# Mutating a nanobody against an acidic face of a RidA protein

An acidic protein surface is awkward to cover. Its carboxylates are comfortable in water, and a binder that displaces that water has to offer something in return. The site here, on a bacterial RidA family protein, posed that problem: glutamates and aspartates spread across helices and loops, with nonpolar side chains scattered between them.

Target sequence: MSQAVRIGRQVYLSGQVALDERGEKVGPGDAEAQVRQIFRNIERLLEQAGAGLEDVALLTCYLTDAAHFPAYSAVKKEIFPGEAPAGTTVIVAGLLDPHFLLEVEVVASLD

Starting nanobody: DVQLQASGGGSVQAGGSLRLSCVASQNISNFFALGWYRQVPGSQRERVALISGTWINYAGSVEGRFTISRDNAKNSIYLQMNNLKPEDSAVYYCRARSSGSYWGQGTQVTVSS

Folding the sequences together gives this model.
Amino acid sequence: MSQAVRIGRQVYLSGQVALDERGEKVGPGDAEAQVRQIFRNIERLLEQAGAGLEDVALLTCYLTDAAHFPAYSAVKKEIFPGEAPAGTTVIVAGLLDPHFLLEVEVVASLD
Amino acid sequence: DVQLQASGGGSVQAGGSLRLSCVASQNISNFFALGWYRQVPGSQRERVALISGTWINYAGSVEGRFTISRDNAKNSIYLQMNNLKPEDSAVYYCRARSSGSYWGQGTQVTVSS
């Protein structure tokens, strides 16, 4: 399964979870650590596709519990201060692996 | 309506330094990303440096030589360019990103051997 797909000027990332570049799970029970790893994964995948964080158009965040939102919001504000990209945040019944507290999906545009 | 005005370009010998400035018409804290790009005629514009919040990124070809910074009080973004090489010659553009993407007019940098 592709982690990133570029079609013309748009880049679509598969939903990112807190796995590091070696595929190891990061931050058990630690929402902030998981969010930071997720955004490092997003940055890396965007760069591989010829884009960057400056090109993010839409962030969709899937939380397993509302209690994790403050961590997501704080790290997102650290990366995207001011008028941030468009975003959706929802609470879901669960993710496929219960280790992951959240998942983030990204659409970016090179223009 | 957002306007960006880049300046500080010029001619310099290899090994020299230049400092580019970009003044925004709005408070730069309103933008989630601020960056510098460069373009050589006939080539695509390439990103040189980026600030996104506290995350900073450089093109590999300039890492260790260029430093991006900001001064919110002056609504300004800077690019300190040290140890300049002839391949750094280009028109440099600043960019600010929010819901839209805004570009400066660019400033020419010419590095002679």

In each round, a script made one mutation in the parent, the best design up to that point. Every structure below was predicted, and every gain or loss in binding was calculated from those structures, with nothing measured. Residues are numbered sequentially along each chain, so positions in the nanobody and its binding loops (CDR1 to CDR3) may differ from standard antibody numbering.

## Round 1: Ser29 to Arg

Changing Ser29 to Arg in CDR1 left the design about level with the parent in the prediction. The starting nanobody had no reliable placement on the target, and in the variant the arginine only grazed the target's Pro81 and Gly82. The mutation was not kept.

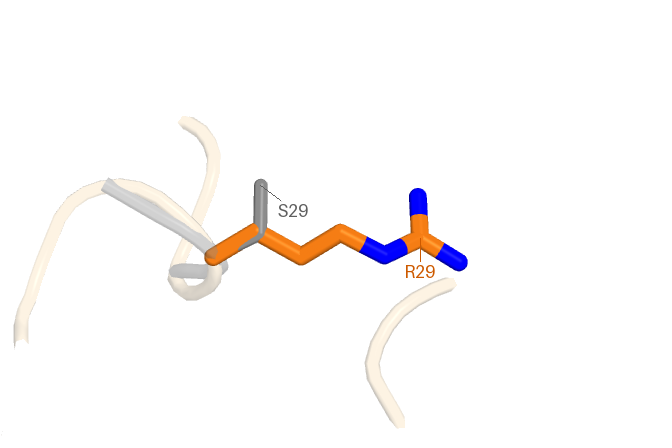
Ser29 to Arg, with the old side chain in gray and the new one in orange; target residues, blue in these close-ups, are too distant to appear here. Throughout, dashed lines are the polar contacts of just the one model drawn; the discussion ignores those that don't recur across predictions.

## Round 2: Phe31 to Tyr

Phe31 to Tyr, also in CDR1, came out behind in the prediction. The mutation added a hydroxyl to the ring, but neither version could be placed on the target with confidence, so no contact explained the loss. Phe31 stayed.

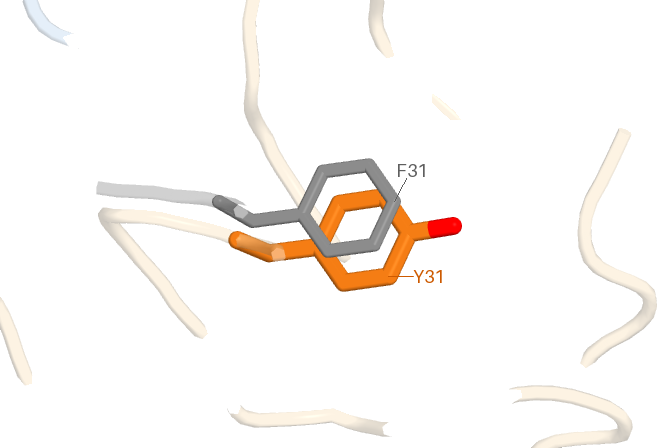
Phe31 to Tyr, with no target residue near enough to draw.

## Round 3: Phe32 to Leu

At the next CDR1 position, Phe32 to Leu fell behind the parent and was dropped. Leucine preserved the nonpolar character while giving up the flat aromatic face. With both modelled complexes uncertain, it was unclear whether that was the cause.

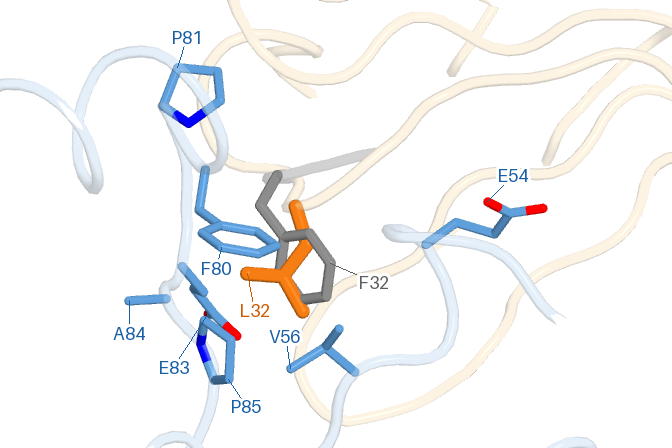
Phe32 to Leu, with target residues including Glu54, Phe80, Pro81 and Pro85.

## Round 4: Ser98 to Tyr

The prediction put Ser98 to Tyr, in CDR3, behind the parent. A large ring in place of a small side chain may have crowded the loop, although there was no dependable pose before or after to check this against. Serine was retained.

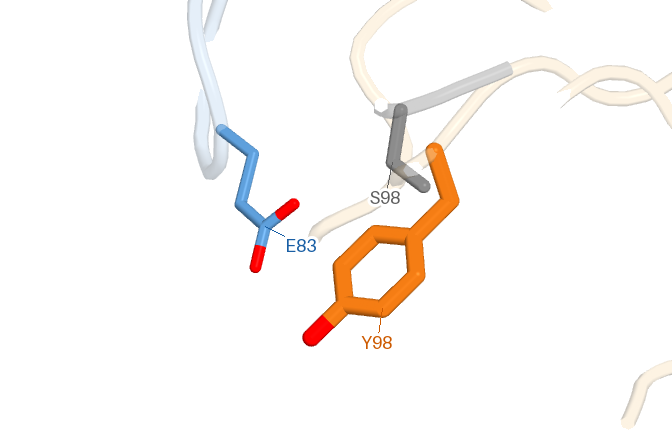
Ser98 to Tyr, beside the target's Glu83.

## Round 5: Asn30 to Leu

Asn30 to Leu finished roughly even with the parent and was not carried forward. Trading a polar amide for a hydrocarbon of similar size in CDR1 left the nanobody's position on the target unresolved.

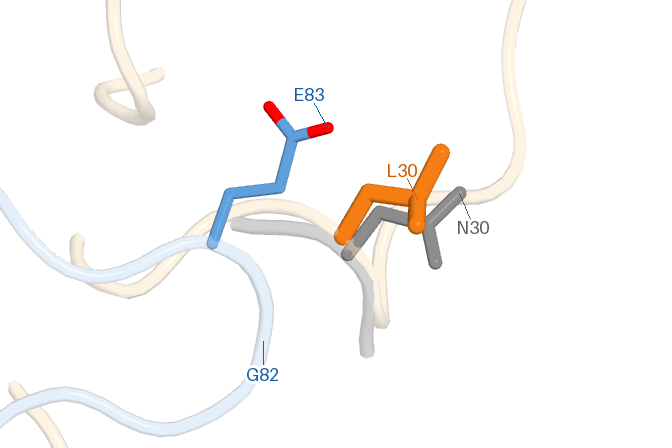
Asn30 to Leu, near the target's Gly82 and Glu83.

## Round 6: Ser98 to His

With Ser98 to His, the design came out behind in the prediction. Histidine, like tyrosine, brought a ring to this position, again suggesting that bulk was unwelcome, though there were no trustworthy contacts to confirm it. The starting sequence remained the parent.

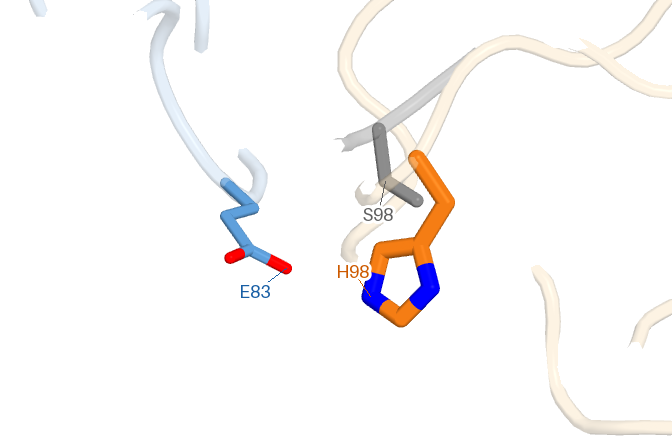
Ser98 to His, shown with the target's Glu83.

## Round 7: Ser52 to Ile

Ser52 to Ile, in CDR2, came out ahead in the prediction. Where the parent had lacked a settled pose, the variant had one, with Ile52 resting against the target's Leu53 and Glu54.

A branched hydrocarbon can cover both a leucine and the nonpolar stem of a glutamate, which serine is too small and polar to do well. That patch plausibly helped seat the nanobody. The Ile52 design became the parent.

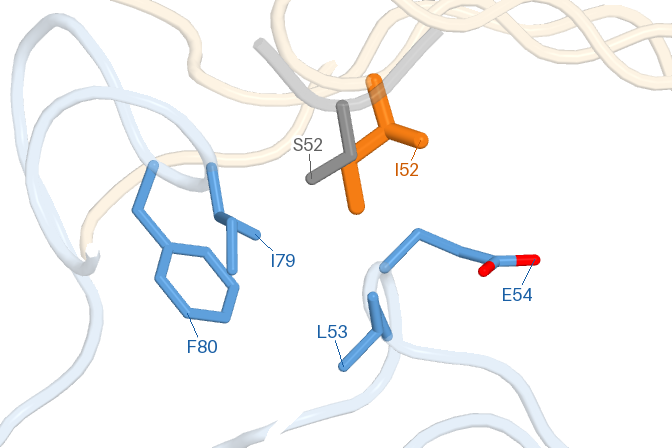
Ser52 to Ile, with the target's Leu53, Glu54, Ile79 and Phe80.

## Round 8: Arg97 to Ile

Mutating Arg97 to Ile in CDR3 sent the design far behind in the prediction. In the parent, Arg97 hydrogen-bonded to the target's backbone at Glu54 and Val56. An isoleucine side chain cannot donate hydrogen bonds, and the variant could no longer be placed reliably. The arginine appeared to be an anchor, and it stayed.

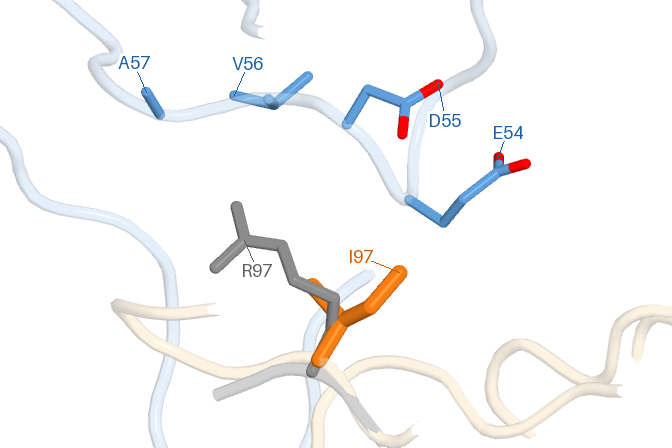
Arg97 to Ile, overlaid on the parent's pose, with the target's Glu54, Asp55, Val56 and Ala57.

## Round 9: Phe32 to Gly

Phe32 to Gly landed far behind the parent. The nanobody's phenyl ring had nestled among the target's Glu54, Phe80, Pro81, Ala84 and Pro85, a largely nonpolar group well suited to an aromatic face. Glycine removed the whole side chain, probably leaving that surface uncovered, and the pose became uncertain. The mutation was discarded.

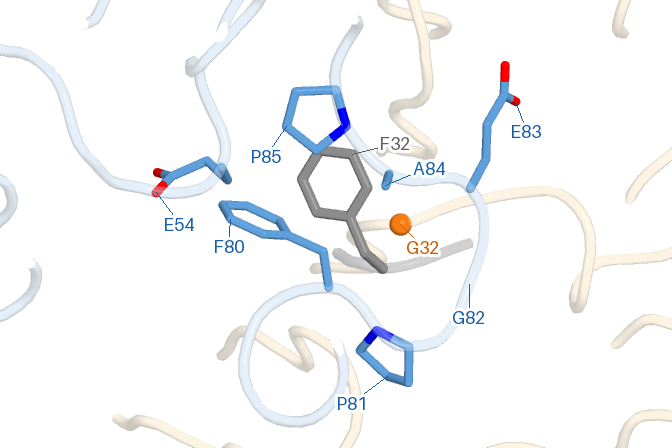
Phe32 to Gly, with the target's Glu54 and its loop from Phe80 to Pro85.

## Round 10: Ser98 to Asp

The design carrying Ser98 to Asp came out far behind in the prediction and was set aside. Ser98 had lain against the target's Glu83, whereas the variant had no convincing placement. Aspartate would have brought a negative charge and a larger side chain next to that glutamate, so repulsion, perhaps with crowding, was a likely cause.

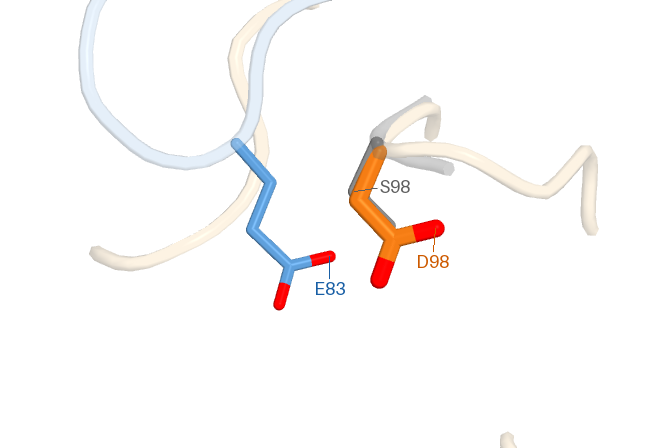
Ser98 to Asp, next to the target's Glu83.

## Round 11: Asn57 to Lys

Asn57 to Lys, in CDR2, moved the design far ahead in the prediction. The asparagine had only brushed the target's Glu43, while the lysine formed a salt bridge with it.

Lysine is longer, more flexible and positively charged, so it seemed to supply both the reach and the charge that this helix glutamate needed. Lys57 joined Ile52 in the new parent.

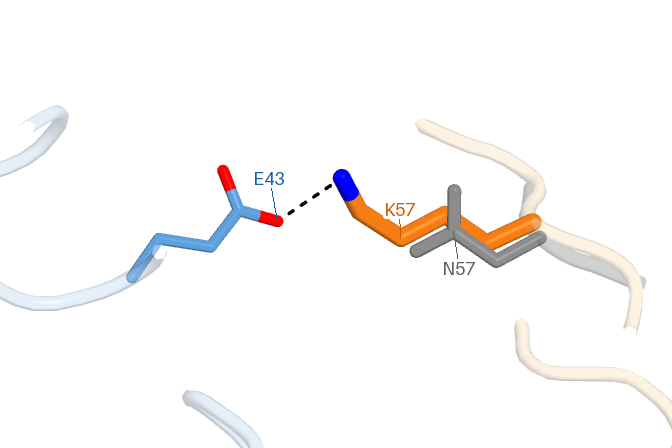
Asn57 to Lys, with the target's Glu43.

## Round 12: Ser98 to Gly

Ser98 to Gly came out ahead of the parent in the prediction. Position 98 itself gave up most of its contact with the target's Glu83, but the neighbouring nanobody residue, Ser99, gained hydrogen bonds to that glutamate through both its backbone and its side chain.

Glycine takes up little room and permits backbone angles that other residues resist, which may have let CDR3 settle more favorably. This reading also fitted the losses with the larger tyrosine, histidine and aspartate. Gly98 was carried forward.

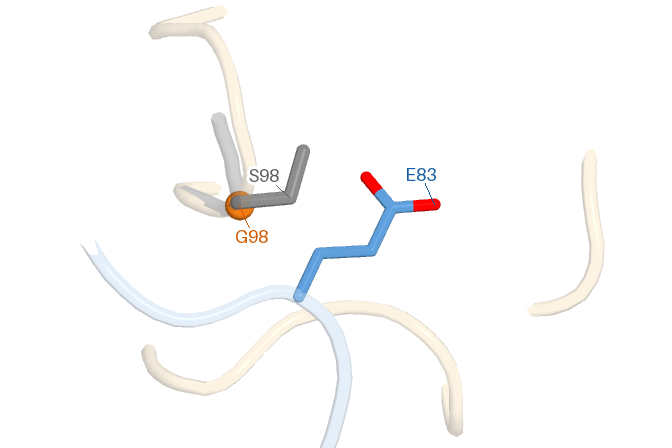
Ser98 to Gly, alongside the target's Glu83.

## Round 13: Phe32 to Tyr

The prediction placed Phe32 to Tyr far behind the parent. The new ring still met the target's Phe80, Pro81, Ala84 and Pro85, but it exchanged contact with Glu54 for contact with Glu83.

So modest a shift did not fully explain so large a loss. The added hydroxyl may have been hard to accommodate in a snug, mostly nonpolar space. Phe32 was kept.

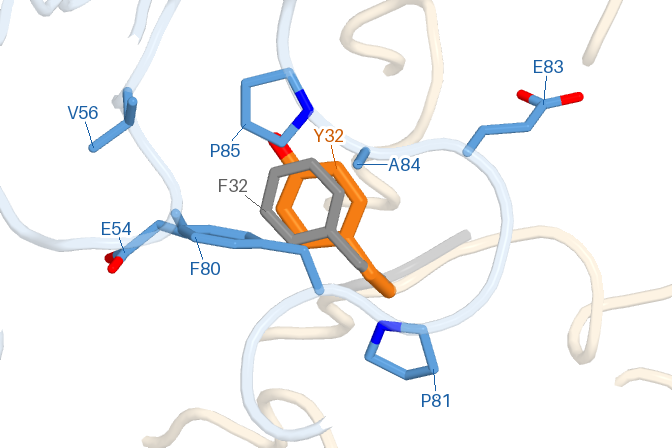
Phe32 to Tyr, among target residues including Glu54, Phe80, Pro81, Glu83 and Pro85.

## Round 14: Ser99 to Gly

After Ser99 to Gly in CDR3, the design was about tied with the parent in the prediction. The backbone hydrogen bond to the target's Glu83 survived, while the one from the serine hydroxyl disappeared. Elsewhere, the nanobody's Arg95 and Ser101 gained hydrogen bonds to the backbone of the target's Asp111. The gains and the loss may have cancelled, and the parent kept Ser99.

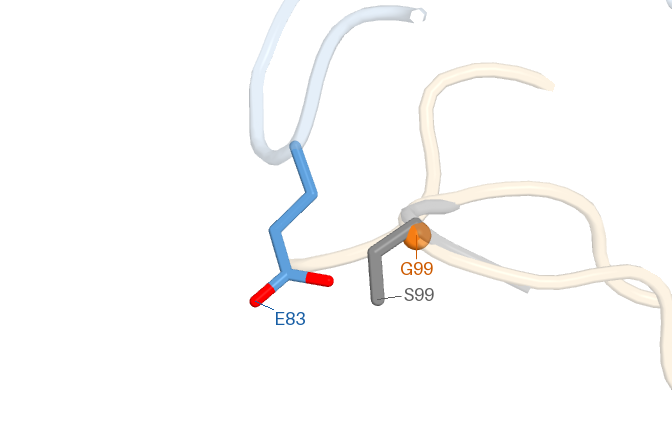
Ser99 to Gly, with the target's Glu83.

## Round 15: Arg97 to Leu

Arg97 to Leu trailed far behind in the prediction and was not adopted. The arginine's hydrogen bonds to the target backbone at Glu54 and Val56 were lost, along with any well-defined pose. Leucine and isoleucine had fared alike despite their different branching, which pointed to a need for arginine's hydrogen bonding, length or charge.

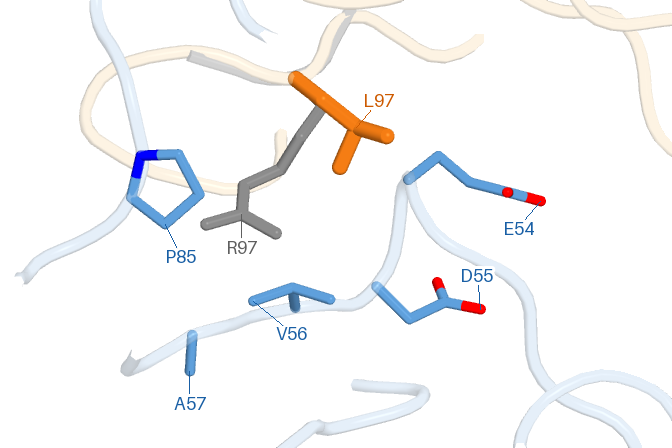
Arg97 to Leu, overlaid on the parent's pose, with the target's Glu54 to Ala57 and Pro85.

## Round 16: Phe32 to Thr

Changing Phe32 to Thr left the design far behind the parent in the prediction. Of the ring's former partners on the target, threonine retained only Phe80, though it added a hydrogen bond to the backbone of Glu83.

The rest of the interface shifted too. The nanobody's Ile52 reached the target's Ile79, and its Gly53 formed a backbone-to-backbone hydrogen bond with that same residue. Its Trp55 left the target's Glu78 and met Leu53, while its Arg97 lost the bond to the target's Val56. The new contacts apparently could not make up for the missing ring and the disturbed anchor, so the parent stood.

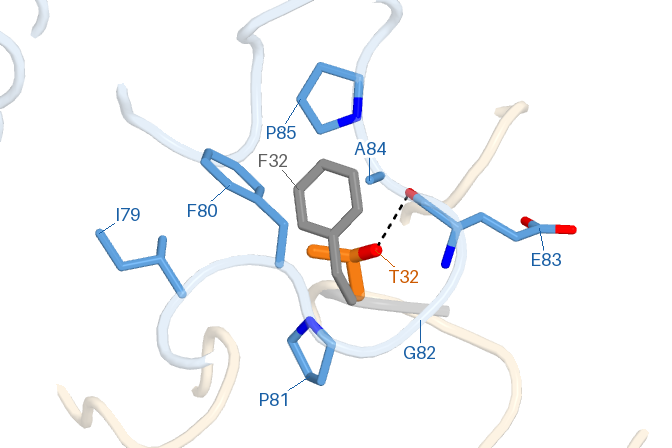
Phe32 to Thr, with the target's residues from Ile79 to Pro85.

## The resulting design: Ser52 to Ile, Asn57 to Lys and Ser98 to Gly

The best design overall was the one from round 12, which combined Ile52, Lys57 and Gly98. It came out far ahead of the starting nanobody in the prediction, and its interface was modelled with confidence.

Final sequence: DVQLQASGGGSVQAGGSLRLSCVASQNISNFFALGWYRQVPGSQRERVALIIGTWIKYAGSVEGRFTISRDNAKNSIYLQMNNLKPEDSAVYYCRARGSGSYWGQGTQVTVSS

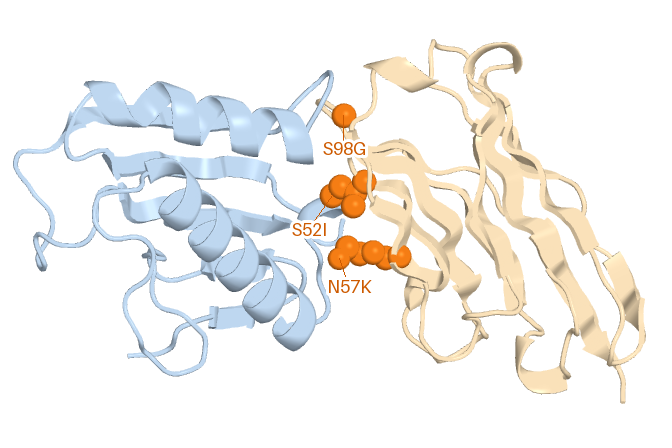
The whole final complex, with the target in pale blue, the nanobody in pale orange and the mutated positions 52, 57 and 98 as orange spheres.

## What this target wants from a binder

The predictions favored positive side chains placed within reach of the target's acids. The nanobody's Lys57 paired with the target's Glu43, its Arg95 with Asp55, and its framework Arg47 with Glu47 and Glu54. Of these, only Lys57 was tested by mutation. Placement seemed to matter, since an arginine at nanobody position 29 made little difference. Position 97 favored arginine too, there as a hydrogen bond donor to the target's backbone.

The target's nonpolar patches called for well-fitted shapes. At nanobody position 32, facing the target loop from Phe80 to Pro85, phenylalanine beat every replacement tried, and at position 52 isoleucine suited the target's Leu53 and Glu54. The nanobody's Trp55 covered the target's Glu78 and Ile79, while its Ala33, Leu50 and hydrogen-bonding Tyr37 gathered around the target's Glu54, though none of these was varied.

Near the target's Glu83, the predictions favored a compact, flexible loop, with glycine at nanobody position 98 and hydrogen bonds from its Ser99 and the backbone of its Asn30. The Ser99 hydroxyl appeared dispensable. What the predictions argued against was bulk or negative charge at binder position 98, an aliphatic replacement for Arg97, and either shrinking Phe32 or adding a hydroxyl to its ring.